Student: The target is a carrier domain-containing protein from Actinomycetes: MGEDEAVALVTTLICRFRKVEASQVPPDADLADTLGFDSLDAAEILAAVHKETGREVEVCSMADLSTVAGIARHLVAAGAGS

The starting nanobody is: QVQLQESGGGLVQPGGSLRLSCAASGSIGRIYIMGWYRQVPGKERELVATIDRDGTPDFADSARGRFTISRGNAKNTVYLQMNNLKPEDTAVYYCWSFSYDGELSVTWGQGTQVTVSS

The two are predicted to dock like this:
Amino acid sequence: MGEDEAVALVTTLICRFRKVEASQVPPDADLADTLGFDSLDAAEILAAVHKETGREVEVCSMADLSTVAGIARHLVAAGAGS
Amino acid sequence: QVQLQESGGGLVQPGGSLRLSCAASGSIGRIYIMGWYRQVPGKERELVATIDRDGTPDFADSARGRFTISRGNAKNTVYLQMNNLKPEDTAVYYCWSFSYDGELSVTWGQGTQVTVSS
Repeated sequence: MGEDEAVALVTTLICRFRKVEASQVPPDADLADTLGFDSLDAAEILAAVHKETGREVEVCSMADLSTVAGIARHLVAAGAGS
Repeated sequence: QVQLQESGGGLVQPGGSLRLSCAASGSIGRIYIMGWYRQVPGKERELVATIDRDGTPDFADSARGRFTISRGNAKNTVYLQMNNLKPEDTAVYYCWSFSYDGELSVTWGQGTQVTVSS
């Protein structure tokens, strides 16, 4: 899975769960500032990503998951290490 | 699967303190985040505090400075120390966790009532 595909997937999941447009979810925008995301929201998105891809994204710090691009990079890294 | 059990709720006077505990049991797997939400009837759940695997806490503004959160020695228990309690802190407090045991999931406890009477 490439980075562009990962960004698209994460964006799609966020738009579905929050009922927002993709334009409201820029990949580099802070999700807490733009959508009011908290730790639970990030956890639910990661669980949905795992359900869609089978990839466990290891989480050591929620700060690494503050943007769509950040989540996508961790998703790509999870598959690449196999 | 992981199961969460809250304890420590109850009645307290304004200005008082309570310590909530949440213990994980069952097939625990790897717990990434534990934390607390609270809910006043008729309102949406509100984040109170979380703690990640490294022990780094995060707090809602309403809790910052009055509450602390910690993990126990085995990291399968989380404690929420609530000081200087106010009537607006009255709510059902829910423990939650984010964990992996063959699947990533969010798990919720049953809730414990905290009542701050004035």

Tutor: Every structure and binding outcome here is computed rather than measured.

Student: Numbering sequentially along each chain, what does the nanobody substitution D58E do?

Tutor: It is predicted to be helpful and becomes the current lead. In CDR2, Asp58 has no steady contact, whereas Glu58 rests against target Asp38 and hydrogen-bonds to target Ser39, including its backbone. The extra methylene probably brings the carboxylate within reach. Binder Thr50 also gains a hydrogen bond to Ser39, and binder Asp54 a backbone bond to target Cys60.

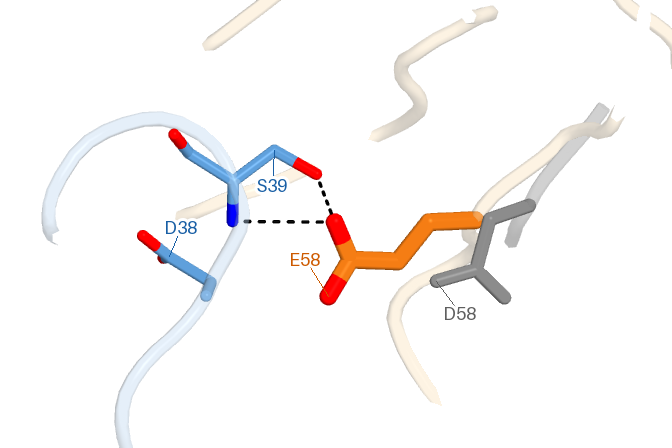
D58E beside target Asp38 and Ser39, with the old side chain gray, the new one orange and target residues blue. Throughout, dashed lines are the polar contacts of just the one model drawn; a bond that most other predictions lack is treated as absent in the text.

Student: What about R30F, T50N and D54R?

Tutor: The modelled interaction gets weaker. Phe30 in CDR1 cannot keep the arginine's salt bridge to target Glu56. Asn50 touches target Ser39 without threonine's hydrogen bond, and Arg54 trades the backbone bond with target Cys60 for contact with Ser61. Any of these polar losses could contribute.

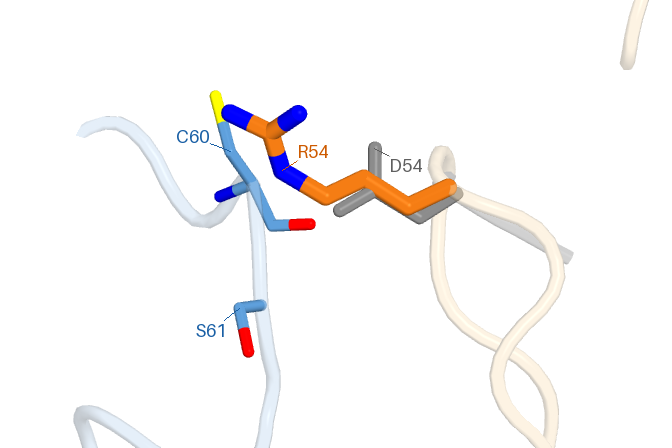
D54R with target Cys60 and Ser61.

Student: And Y32W with L104R?

Tutor: That is a large predicted loss, with no reliable placement on the target. In the lead, Tyr32 hydrogen-bonds to target Glu56, while Leu104 in CDR3 lies against target Leu46, Ala47, His50 and Glu56. Tryptophan lacks the hydroxyl, and arginine brings charge to a partly nonpolar helix face, so either might be responsible.

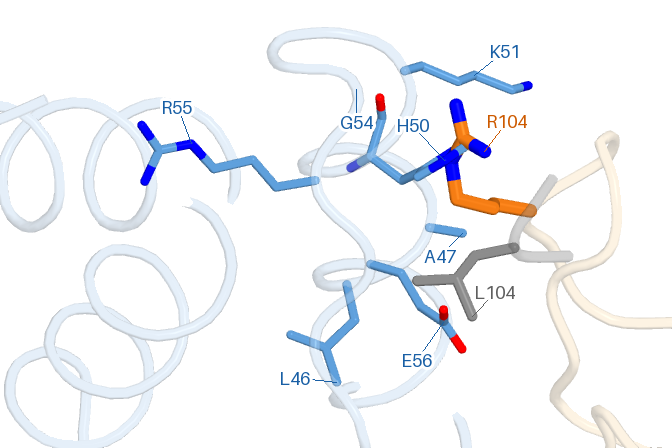
L104R, overlaid on the earlier pose, with target Leu46, Ala47, His50 and Glu56.

Student: How do R53I and E58D fare?

Tutor: They make a far poorer predicted binder, whose position is uncertain. Arg53 only grazes target Val59 and Cys60 in the lead. Shortening binder Glu58 plausibly sacrifices its bonds to target Ser39, though Ile53 may share the blame.

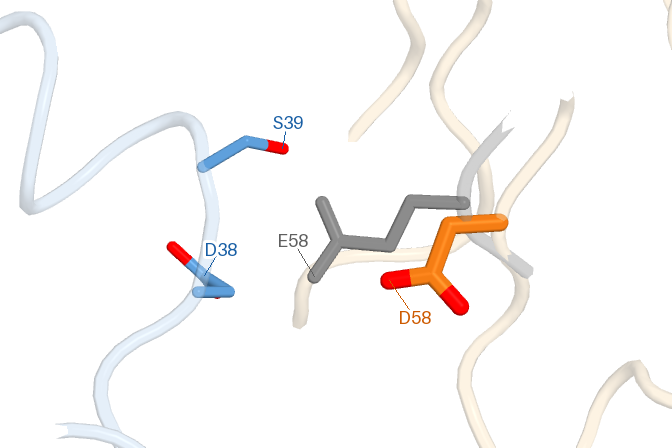
E58D with target Asp38 and Ser39.

Student: Suppose the variant carries R53S, G102L, E103S and L104I.

Tutor: It is far inferior by the score and has no dependable pose. Of the replaced residues, only Leu104 makes substantial contact, along the target helix bearing Leu46. Isoleucine branches closer to the backbone and may fit differently, and losing Gly102 could restrict CDR3, but these effects cannot be separated.

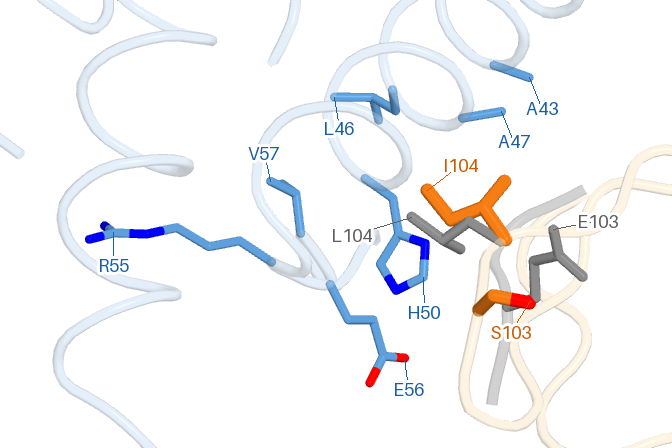
L104I and E103S, overlaid on the earlier pose, with target Leu46, Ala47, His50 and Glu56.

Student: What happens with Y32F, R53N, F98Q and Y100D?

Tutor: The set is predicted to be very harmful, leaving the binding arrangement unresolved. Phe32 lacks the hydroxyl for target Glu56. Gln98 puts a polar group where phenylalanine covers target Ala43 and Leu46, and Asp100 replaces a ring beside target His50 and Glu56 with a charge that might repel the glutamate.

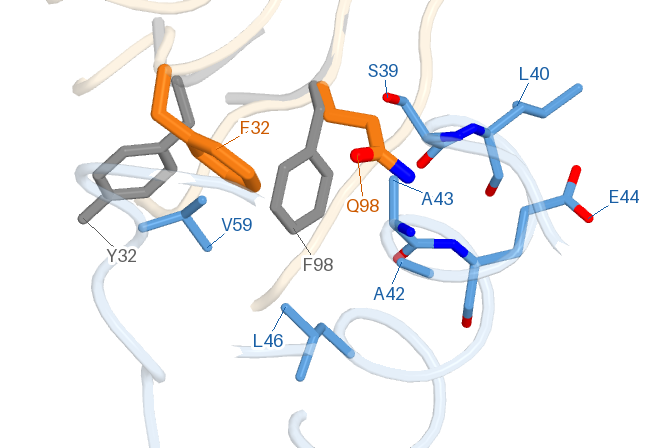
Y32F and F98Q, overlaid on the earlier pose, with target Ala43, Leu46 and Val59.

Student: And E58D alongside S99A, E103I and S105T?

Tutor: Predicted binding falls sharply, and no trustworthy pose emerges. The replaced CDR3 residues have little or no target contact in the lead. Suspicion therefore falls on losing binder Glu58's reach to target Ser39, although changes in loop shape remain possible.

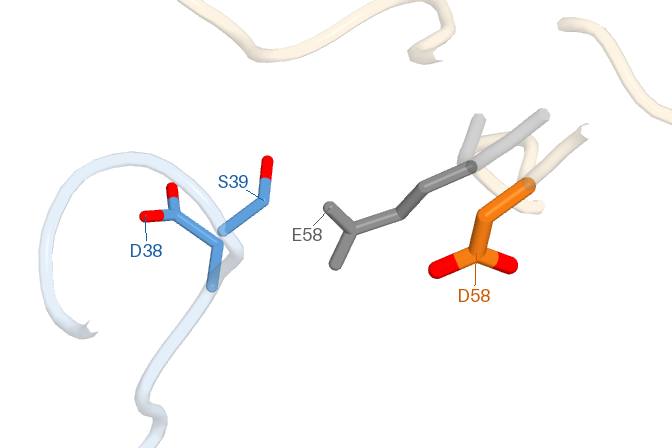
E58D next to target Asp38 and Ser39.

Student: What does D54I with E58H give?

Tutor: A predicted loss. Ile54 still touches target Cys60 but loses the backbone hydrogen bond, and His58 makes no steady contact. Histidine appears unable to stand in for glutamate at target Ser39.

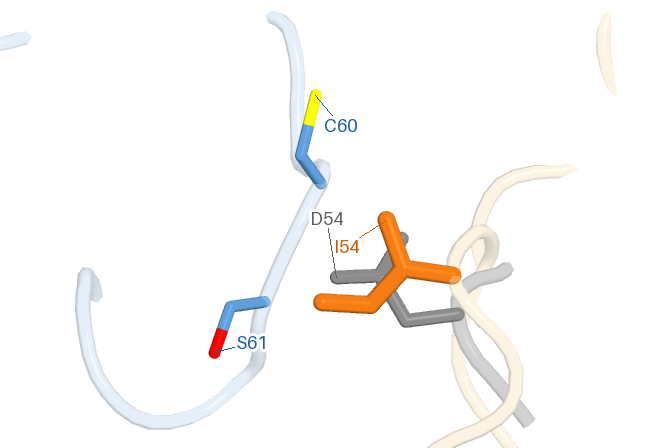
D54I with target Cys60 and Ser61.

Student: How about the conservative pair Y32F and R53K?

Tutor: This variant is inferior by the score. Phe32 keeps contact with target Val59 but loses target Glu56 and Glu58, including the hydrogen bond. Lys53 gains a bond to the backbone of target Cys60, yet binder Asp54 loses its own, and binder Arg30's salt bridge disappears. Even small chemical changes can apparently disturb their neighbors.

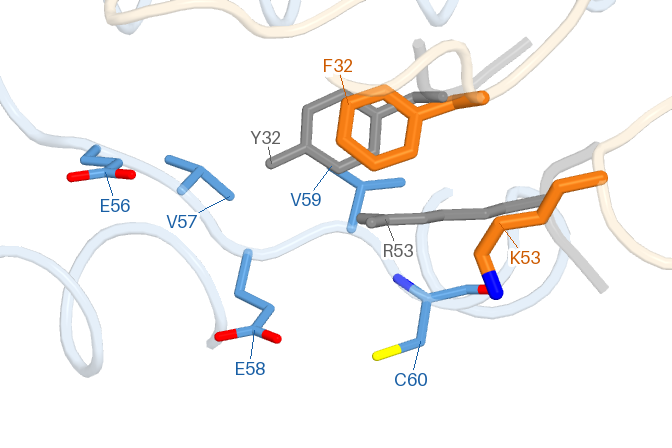
Y32F and R53K with target Glu56 through Cys60.

Student: What comes of D52W, F98L and D101S?

Tutor: The modelled interaction gets stronger, making this the current lead. Asp52 touches only target Ser61, whereas Trp52 spreads across Ser39, Val59, Cys60, Ser61, Met62 and Leu65. Leu98 preserves contact with target Ala43 and Leu46, and position 101 stays off the interface. A broad ring covering nonpolar surface is the likeliest explanation, though tryptophan is not tested alone.

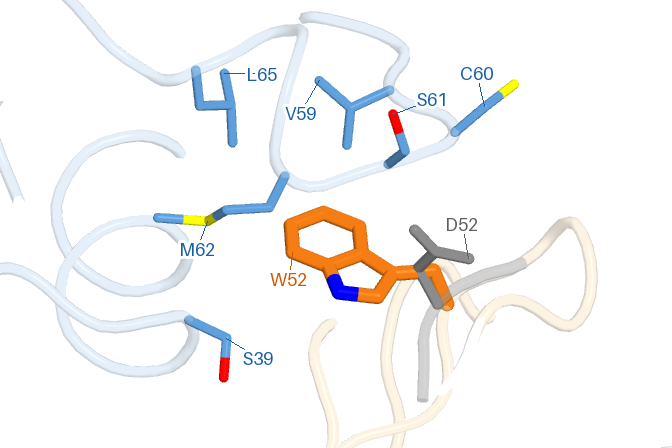
D52W with target Ser39, Cys60, Met62 and Leu65.

Student: And R53M with L104F?

Tutor: Together they are predicted to be harmful. Met53, like arginine, only brushes the target. Phe104 keeps leucine's helix contacts and adds target Glu56, but binder Tyr32 loses target Val59 and binder Leu98 loses target Leu46. The larger ring may displace its neighbors, though new polar contacts also appear, so the explanation is uncertain.

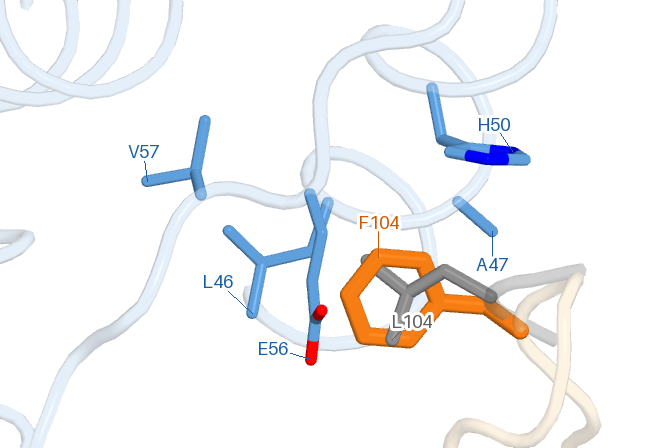
L104F with target Leu46, Ala47, His50 and Glu56.

Student: What about T50S, R53Y, D54F and S105D?

Tutor: The result is a much poorer predicted binder. Ser50 hydrogen-bonds to target Ser39, but Tyr53, Phe54 and Asp105 find no steady partners. The CDR2 tip thus loses touch with target Cys60, perhaps because the adjacent rings fit poorly there.

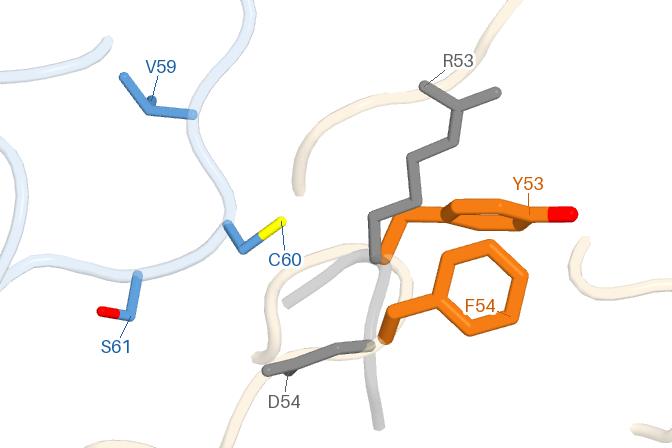
D54F and R53Y with target Val59, Cys60 and Ser61.

Student: How do P57T and W96M do?

Tutor: They bring a predicted gain and are carried forward. Position 57 makes no steady contact either way. In CDR3, Met96 keeps target Leu40 but gives up tryptophan's contacts with Ser39 and Ala43. Meanwhile, binder Ile33 reaches Ala43, and framework Tyr37 gains contact with target Asp38 and a bond to Leu40's backbone. A slimmer side chain may let the surfaces settle closer, although removing proline could also matter.

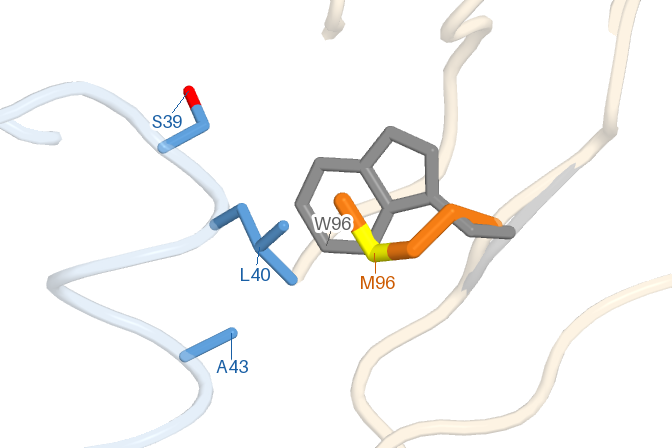
W96M with target Ser39, Leu40 and Ala43.

Student: And D54G alone?

Tutor: It is predicted to be harmless but no better, so the lead stays. Gly54 retains the backbone bond to target Cys60, which needs no side chain. Binder Thr56 picks up contact with target Ser61, while binder Arg53 loses its backbone bond to Cys60. The aspartate side chain seems dispensable.

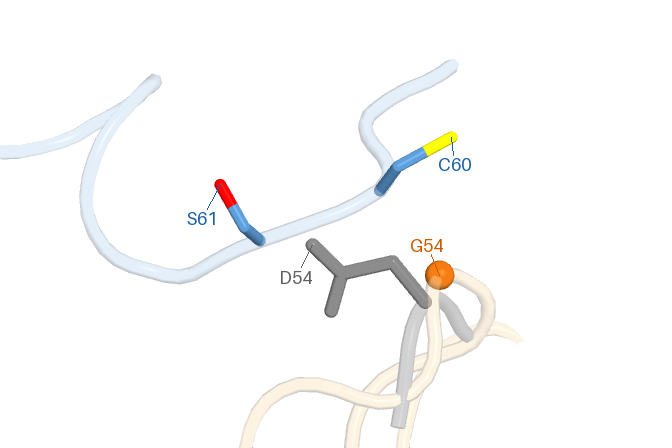
D54G with target Cys60 and Ser61.

Student: What do I28V, W52D and D54R do?

Tutor: The modelled interaction gets far weaker, and the nanobody cannot be placed reliably. Ile28 has no steady contact to lose. Asp52, however, removes the ring that covers target Met62 and Leu65 and, in this lead, hydrogen-bonds to Ser39. Arg54 may also disrupt the backbone pairing with target Cys60, as in the earlier variant carrying it.

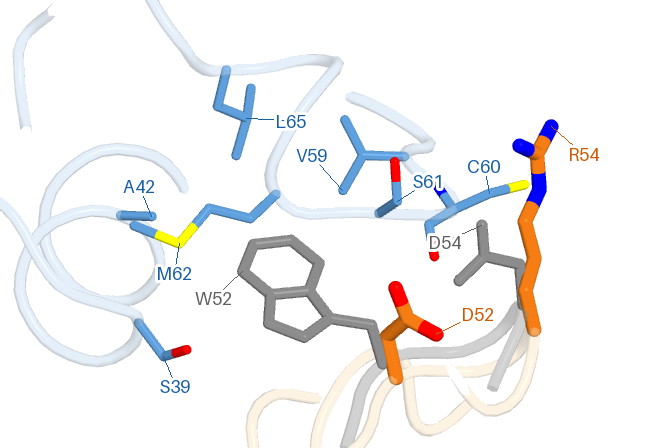
W52D and D54R, overlaid on the earlier pose, with target Ser39, Cys60, Met62 and Leu65.

Student: And G29S, R53E, D54G and Y100S?

Tutor: This variant is superior by the score and becomes the current lead. Ser29 makes no steady contact, Glu53 only skims target Cys60 where arginine bonds to it, and Gly54 keeps its backbone bond. Ser100 exchanges tyrosine's contacts with target His50 and Glu56 for a hydrogen bond to Glu56, while binder Arg30 shifts its salt bridge to target Glu58. Since D54G alone is neutral, the gain presumably involves the other substitutions.

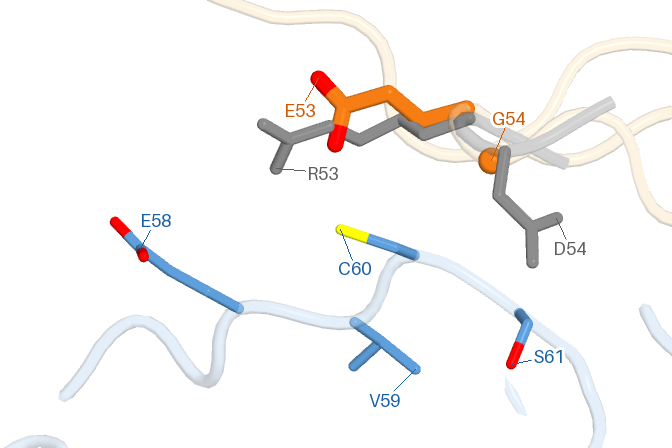
D54G and R53E with target Glu58 through Ser61.

Student: Which design is best overall?

Tutor: That one, a far better predicted binder than the start, with a confidently modelled interface. It carries G29S, D52W, R53E, D54G, P57T, D58E, W96M, F98L, Y100S and D101S.

Its sequence is: QVQLQESGGGLVQPGGSLRLSCAASGSISRIYIMGWYRQVPGKERELVATIWEGGTTEFADSARGRFTISRGNAKNTVYLQMNNLKPEDTAVYYCMSLSSSGELSVTWGQGTQVTVSS

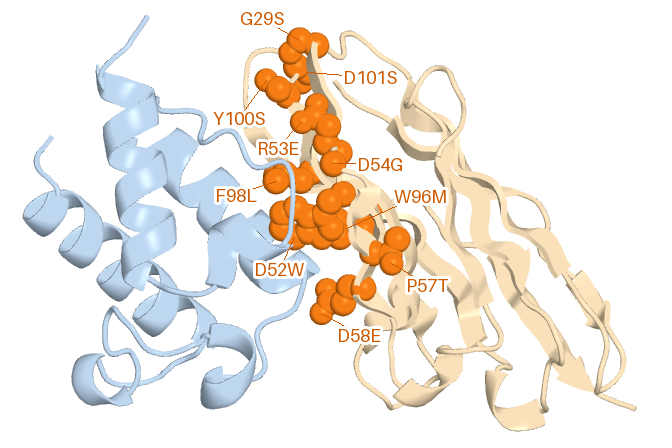
The whole final complex, with the target pale blue, the binder pale orange and side chains that differ from the start as orange spheres.

Student: So what does this target want from a binder?

Tutor: The predictions favor a glutamate at binder position 58 reaching target Ser39, supported by binder Thr50 and Tyr37 around target Asp38 to Leu40. They favor a broad aromatic at binder position 52 over target Met62 and Leu65, and glycine or aspartate at 54, pairing with the backbone of target Cys60. Against the target helix from Leu40 to His50, they favor medium-sized nonpolar side chains: Met96, Leu98 and Leu104. The target's acidic Glu56 and Glu58 suit hydrogen-bond donors and a positive charge, supplied by binder Tyr32, Ser100 and Arg30.

The predictions argue against shortening binder Glu58 or removing Trp52. With less certainty, because these substitutions come in groups, they also disfavor replacing Tyr32 or Leu104 and putting bulky side chains at position 54.